# Reading a minibinder interface on RidA

The target is the bacterial enamine deaminase RidA: MPHLSPAIKTGSLLFLSGQLAFDENGEIHGDIEAQTALILAHQFKVLAEYGLSPESVVKTGVWITERNNFQKFDGAFARAFGDHLPTRSTVVSELALKEALVEIDLVASFEALTR

The starting design is a 67-residue minibinder: GKKKRAAIIVRAERELTEEEKEELEKIIEKELKKLGVENVIFIFEKTEKGPSITFIDFDTGEIITIN

Folding the sequences together gives this model.
Amino acid sequence: MPHLSPAIKTGSLLFLSGQLAFDENGEIHGDIEAQTALILAHQFKVLAEYGLSPESVVKTGVWITERNNFQKFDGAFARAFGDHLPTRSTVVSELALKEALVEIDLVASFEALTR
Amino acid sequence: GKKKRAAIIVRAERELTEEEKEELEKIIEKELKKLGVENVIFIFEKTEKGPSITFIDFDTGEIITIN
């Protein structure tokens, strides 16, 4: 077990650990779209455990392993969030596991967002 | 409403043609509509681990895989 919590609440914020697209067998499969969808599903389930929703997300951190995956990643990300546009940093970097094409962390708020 | 953000990952042991993908999308969308789900994203992948379909509900984070 890695030495991390899935999430930590402090003040009005919930910080979620970065996740990779592990399946039920602890393996990573699929291309960037499938991996993005699976990560966001897992992250949204953590949000739901705290009574939050994807619309609660204020910041996202995204690491992708290849520049050429940006458009497919962005499309899958957009479909998962729908009309909600969290802030985002997306960078190209190696990840800790070879099969991982993307890693995503989140910060969410228990307070209503102002725009 | 009944509009849900969702993904369906269809895994097959061979590359599917565009016609086969369209046919599967129609079939799956019809069944999901009966359950009140109007799905938005289909992801098709080739796999060597046997065929499967994964449904993801982005509103709840629920994931269901059928082999």

The site on RidA is mostly helical. Ala34, Ala37, Leu38, Ala41, Phe44 and Ala80 offer a nonpolar surface, bordered by charged residues such as Glu27, Glu33, Glu55 and Arg79. The binder meets it with strands and loops.

All structures and binding effects described here are inferred by computation, not observed in experiments. Each round makes one or more swaps in the binder and compares the variant with the parent sequence, the best design up to that point.

## The second strand and a nearby loop

Round 1: What happens with N39D and D59N together?

Result: Predicted binding is greatly improved, and both swaps enter the parent sequence. Binder Asn39, on the second strand, has no lasting partner, whereas Asp39 forms a salt bridge with target Arg79. Binder loop position 59 only grazes target Pro54 before and after. The new charge pair is a plausible explanation, though this round cannot separate the swaps.

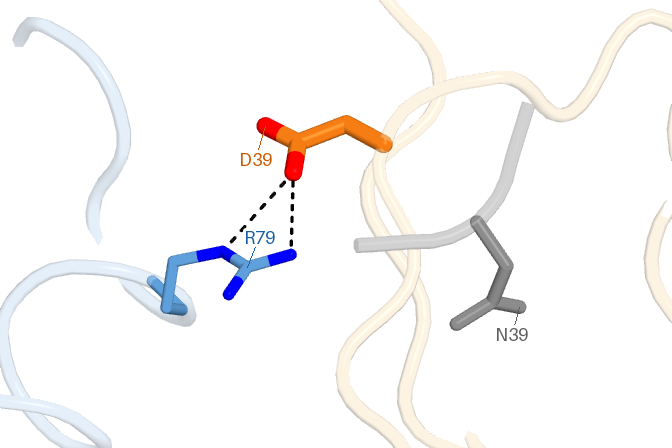
N39D beside target Arg79, with the old binder laid onto the new pose; in close-ups the old side chain is gray, the new one orange and target residues blue. Dashes in these pictures mark polar contacts in a single prediction; some don't hold up in repeat predictions, and the text doesn't count them.

Round 2: How does T60W, in a binder loop, fare?

Result: The variant comes out far behind in the prediction, so Thr60 stays. Like threonine, tryptophan only brushes target Phe44, Lys45 and Ala48, and binder Phe58 loses its contact with target Arg79. The large ring may disturb the loop without finding a surface to rest on.

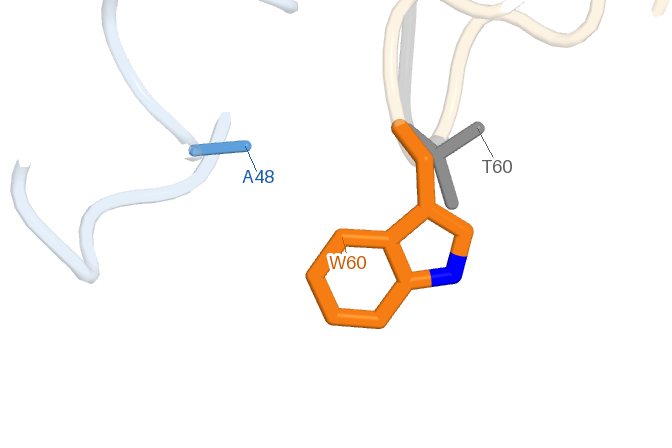
T60W beside target Ala48.

Round 3: What does D39Y do?

Result: Predicted binding is reduced, and Asp39 is kept. Tyrosine gives up the salt bridge with target Arg79 and makes no stable contact in its place. This supports the idea that a negative charge here is useful, since neither asparagine nor tyrosine engages the arginine.

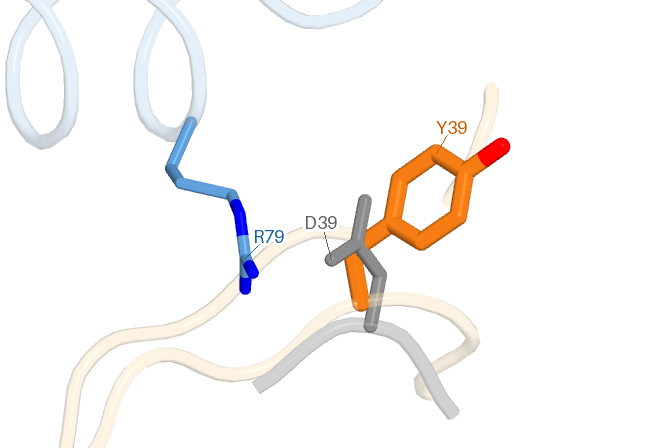
D39Y beside target Arg79.

Round 4: What if D39Y is combined with I41D?

Result: Predicted binding is essentially unchanged, and the parent sequence stands. Binder Tyr39 again lacks a partner. Binder Ile41 lies against target Ala76 and Arg79; Asp41 leaves the alanine but forms its own salt bridge with the arginine. The backbone hydrogen bond from binder Val40 to that arginine is lost. Compared with round 3, I41D makes up the deficit, suggesting that the acid can come from either position.

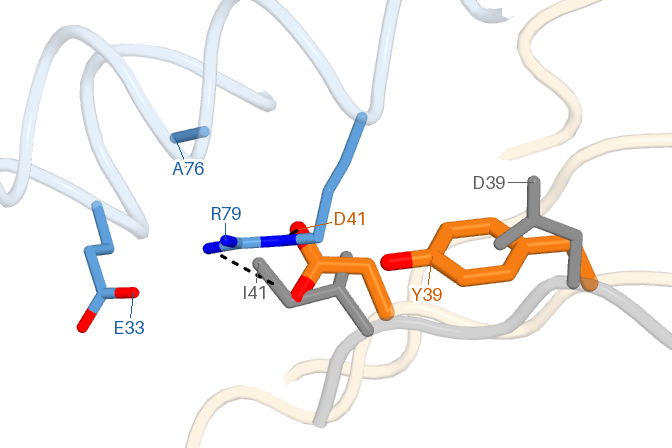
I41D and D39Y with target Glu33, Ala76 and Arg79.

## The N-terminus and the first strand

Round 5: What is the effect of K2P?

Result: The swap is predicted to be advantageous and joins the parent sequence. Lys2, in the binder's opening loop, has no persistent contact, while Pro2 rests against target Glu55. Proline restricts backbone motion, so it may also steady this end of the chain.

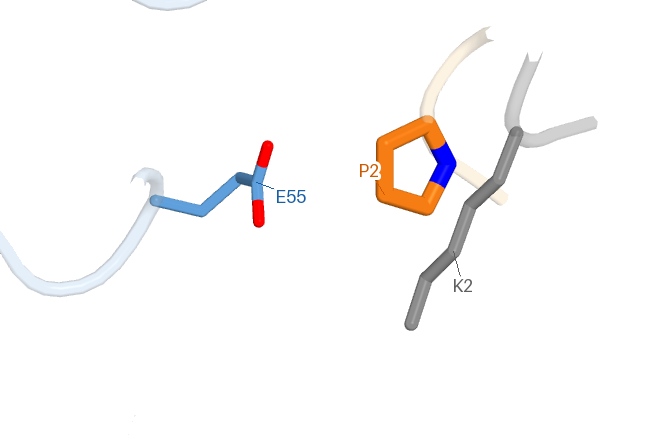
K2P beside target Glu55.

Round 6: How do K3R, R5K and K49L fare together?

Result: The modelled interface deteriorates sharply, and none is kept. On the binder's first strand, Lys5 preserves the salt bridge with target Glu55 but lacks Arg5's hydrogen bond to the backbone of target Ala80. Binder Leu49 still touches target His29 but cannot pair with Glu27, and binder position 3 loses a faint contact with target Asp83. The lost polar bonds probably matter: lysine matches arginine's charge, but not its broad array of hydrogen-bond donors.

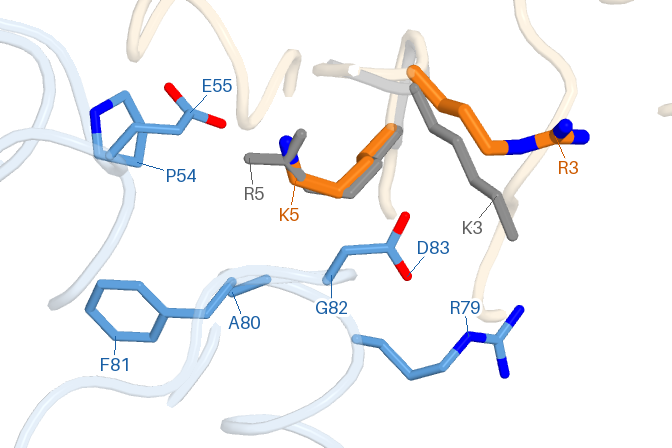
R5K and K3R with target residues including Glu55, Ala80 and Asp83.

Round 7: What follows from I9R, further along the first strand?

Result: The variant is predicted to bind much more weakly, so Ile9 stays. The isoleucine sits against target Ala34. Arg9 instead pairs with target Glu24, and binder Arg11 gains bridges to target Asp23 and Glu24. Meanwhile, binder Arg5, Ile43 and Glu45 lose their links to target Glu55, Glu33 and Asp31, respectively. The new salt bridges seem a poor trade for the original fit.

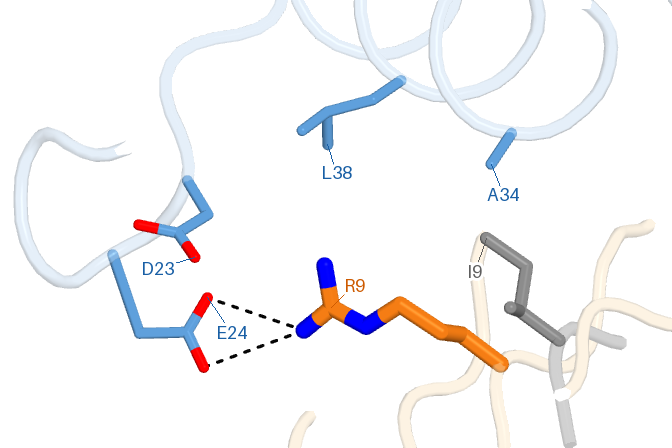
I9R with target Asp23, Glu24, Ala34 and Leu38.

## The helical face and its polar rim

Round 8: What do I41L, K49R and F58D do together?

Result: The set is predicted to be very damaging and is dropped. Binder Phe58 reaches from its loop to target Ala37, Phe44, Arg79 and Ala80, whereas Asp58 retains only Ala80. Binder Arg49 exchanges the bridge to target Glu27 for a hydrogen bond to His29, and binder Leu41 keeps isoleucine's partners. Replacing a ring with a charge on a largely nonpolar patch is the likeliest cause, though it is not tested alone.

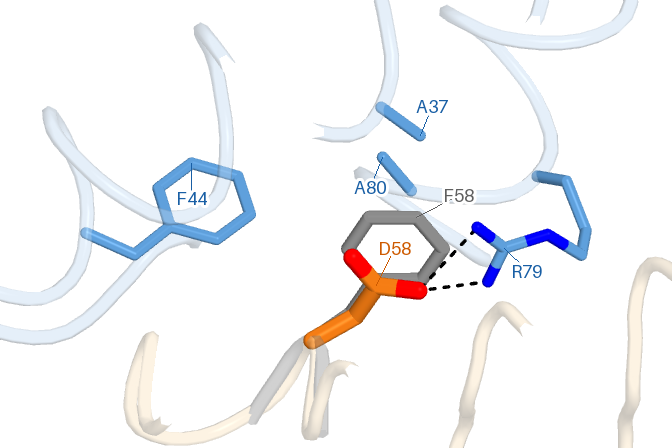
F58D with target Ala37, Phe44, Arg79 and Ala80.

Round 9: Where do R5Y, K49Y and I63T leave the design?

Result: It comes out far behind in the prediction, and the parent sequence stands. The tyrosines give up the salt bridges to target Glu55 and Glu27, along with the hydrogen bond to the target's Ala80 backbone. On the binder's fourth strand, Ile63 presses against target Ala41, which the smaller, more polar Thr63 only skims. Any of these losses could contribute.

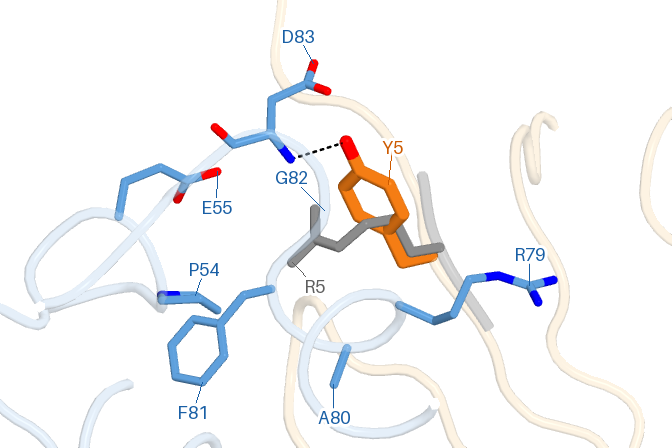
R5Y with target residues including Glu55, Ala80, Phe81 and Gly82.

Round 10: What happens with N59Y and G61A?

Result: Predicted binding is greatly reduced, so neither swap is kept. Binder Tyr59 loses a light contact with target Pro54, while the methyl group of binder Ala61 meets target Phe44 and Lys45, which glycine hardly reaches. Elsewhere, binder Arg5 shifts its contacts and loses the bridge to target Glu55. Added bulk at either position may nudge the binder out of place.

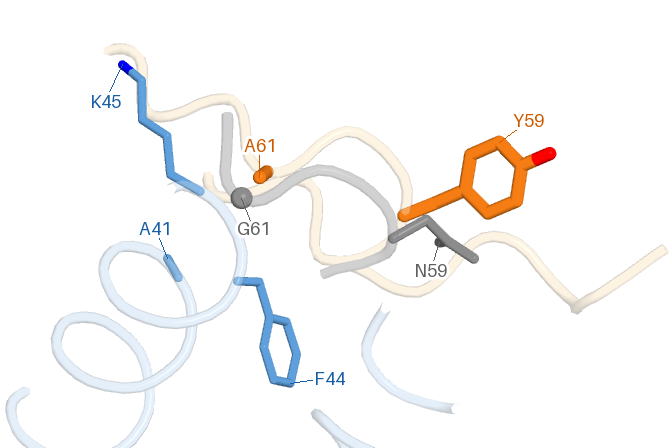
G61A and N59Y with target Ala41, Phe44 and Lys45.

Round 11: How does the combination of R5Y, E45W and T60Q fare?

Result: The variant is predicted to bind far more weakly and is set aside. In the parent sequence, binder Arg5 pairs with target Glu55, binder Glu45 touches target Gly30 and hydrogen-bonds to the Asp31 backbone, and binder Thr60 makes only glancing contacts. The variant cannot be placed reliably on RidA, so its contacts cannot explain the outcome.

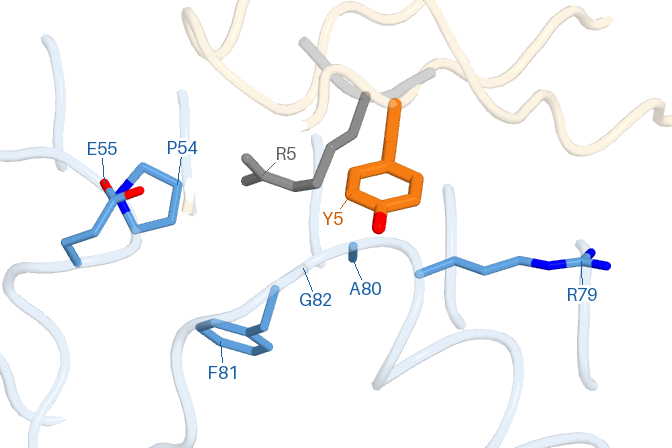
R5Y with target residues including Glu55, Ala80 and Phe81.

Round 12: What is the effect of D39V, I41E and F58W?

Result: The modelled interface deteriorates, and the parent sequence is retained. The salt bridge to target Arg79 moves from binder position 39 to Glu41, which also lies near the like charge of target Glu33. Binder Trp58 adds target Leu40 and Ala41 to its contacts but leaves Arg79, and binder Arg5 loses target Glu55 and Phe81. Repulsion or a shifted fit may outweigh the larger ring's reach.

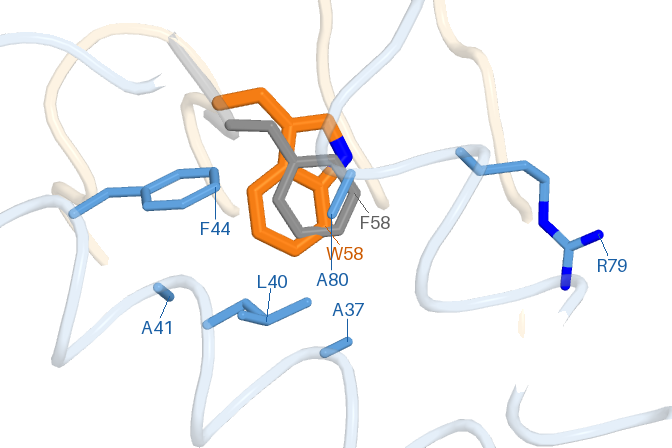
F58W with target Ala37, Leu40, Ala41, Phe44, Arg79 and Ala80.

Round 13: What comes of I43H, I56L and F58I?

Result: These swaps are predicted to be severely damaging, and none carries forward. In the parent sequence, binder Ile43 covers target Glu33 and Ala34, binder Ile56 covers target Ala37 and Ala41, and binder Phe58 lies against the patch around target Phe44. The variant has no dependable modelled position. Side-chain shape or polarity may matter across this face, but no single swap can be blamed.

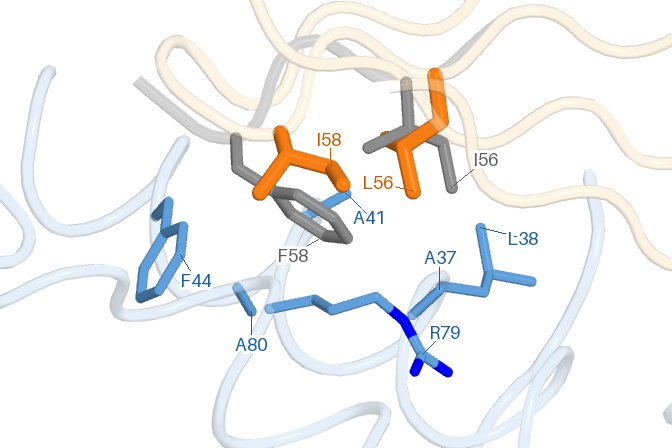
F58I and I56L with target residues including Ala37, Ala41, Phe44 and Ala80.

## The strands and their surroundings

Round 14: How do E31Y, V40I and I41L fare together?

Result: The variant is predicted to bind more tightly and becomes the parent sequence. Position 31, in the binder's helix, has no lasting target contact either way. Binder Ile40 keeps the backbone hydrogen bond to target Arg79, and binder Leu41 lies against target Ala76 and Arg79 as isoleucine does. The contacts do not explain the gain.

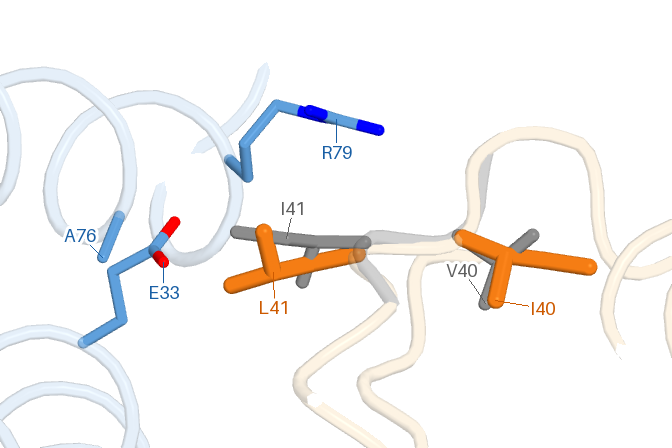
I41L and V40I with target Glu33, Ala76 and Arg79.

Round 15: What does E38D do?

Result: The swap is predicted to be tolerated, with about the same binding, and the parent sequence keeps Glu38. Neither acid makes a stable target contact from this binder loop, which is probably why shortening the side chain matters little.

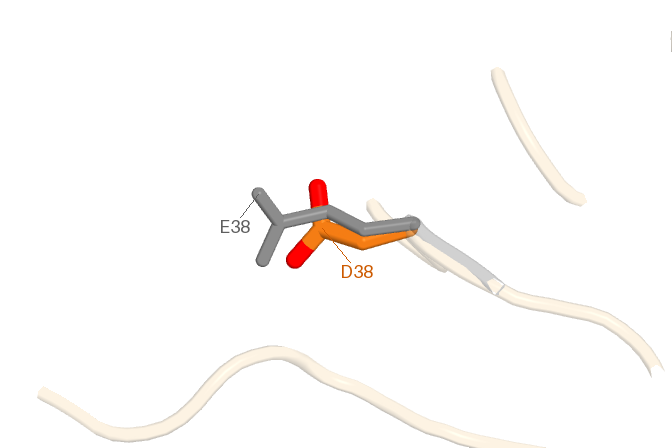
E38D, with no target residue near enough to be drawn.

Round 16: What happens with R5M and L41V?

Result: Predicted binding is sharply reduced, and both swaps are dropped. Binder Met5 only brushes target Arg79 and Gly82, lacking arginine's bonds to target Glu55 and Ala80. The shorter binder Val41 keeps target Arg79 but no longer reaches Ala76. Lost polar bonds and thinner packing may both contribute.

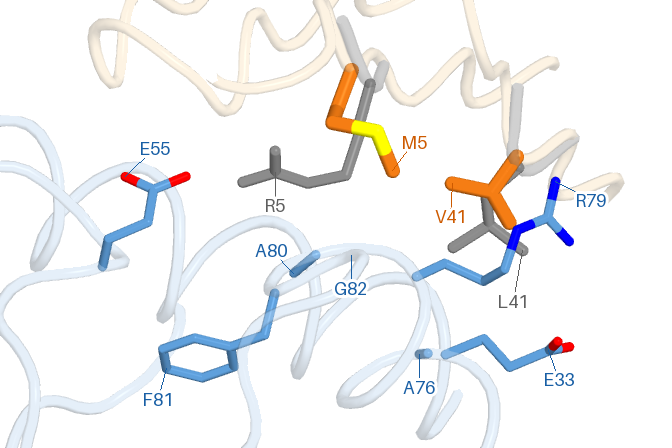
R5M and L41V with target residues including Glu55, Ala76, Arg79 and Ala80.

Round 17: Where do K3L, R5H and F58I leave the design?

Result: It comes out far behind in the prediction, leaving the parent sequence in place. Binder Lys3 only grazes target Asp83, but binder Arg5 and Phe58 engage the regions around target Glu55 and Phe44, respectively. Changing both may remove too much support, although the variant's placement is too uncertain to show its new contacts.

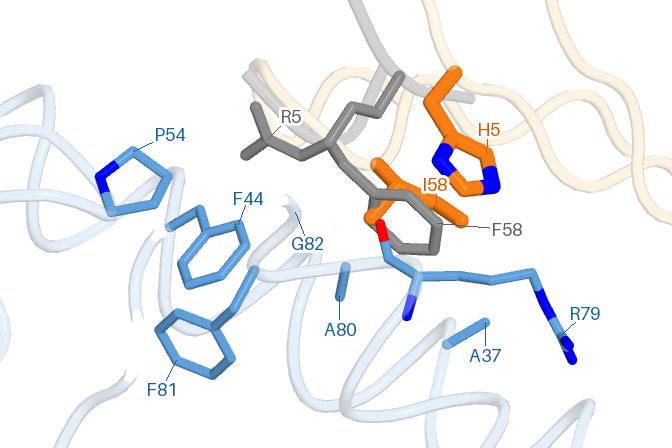
F58I and R5H with target residues including Ala37, Phe44, Ala80 and Phe81.

Round 18: What is the effect of I56W, on the third strand?

Result: The modelled interface deteriorates greatly, so Ile56 stays. Tryptophan keeps isoleucine's contacts with target Ala37 and Ala41 and spreads onto Ala34 and Leu38. However, binder Ile9 loses target Ala34, and binder Glu45 loses its hydrogen bond to the target's Asp31 backbone. The ring appears to gain its contacts by displacing other parts of the binder.

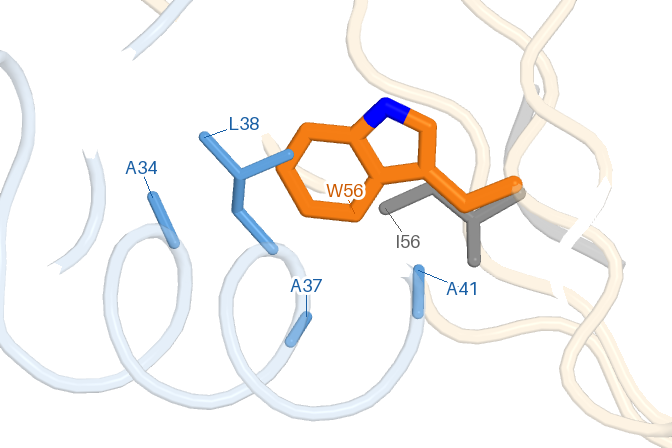
I56W with target Ala34, Ala37, Leu38 and Ala41.

## The whole interface

The best design overall is the variant from round 14: GPKKRAAIIVRAERELTEEEKEELEKIIEKYLKKLGVEDILFIFEKTEKGPSITFIDFNTGEIITIN

It carries K2P, E31Y, N39D, V40I, I41L and D59N. It comes out far ahead of the start in the prediction, and its interface is modelled with confidence.

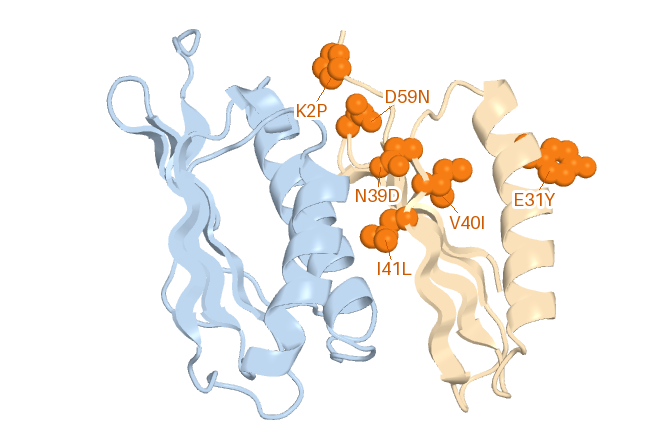
The final complex, with the target pale blue, the binder pale orange and side chains that differ from the start as orange spheres.

## What RidA wants from a binder

On the target's alanine-rich helical face, the predictions favor moderately sized nonpolar side chains, as in binder Ile9, Ile43, Ile56 and Ile63, alongside the ring of Phe58. Single swaps support the choices at 9 and 56; the others rest on combined swaps.

Around the rim, they favor complementary charges. Target Arg79 is well served by binder Asp39, the backbone at 40 and leucine or isoleucine at 41. Binder Arg5 links target Glu55 to the Ala80 backbone, with binder Pro2 also touching that glutamate. Binder Lys49 pairs with target Glu27, and binder Glu45 bonds to the target's Asp31 backbone. Every variant replacing binder residue 5, 45 or 49 falls far behind in the prediction, though always with other swaps present.

The predictions argue against leaving target Arg79 without an acidic partner, putting charge at binder position 9 or probably 58, and placing tryptophan at 56 or 60. Added bulk or new salt bridges are disfavored when they cost contacts the binder already makes.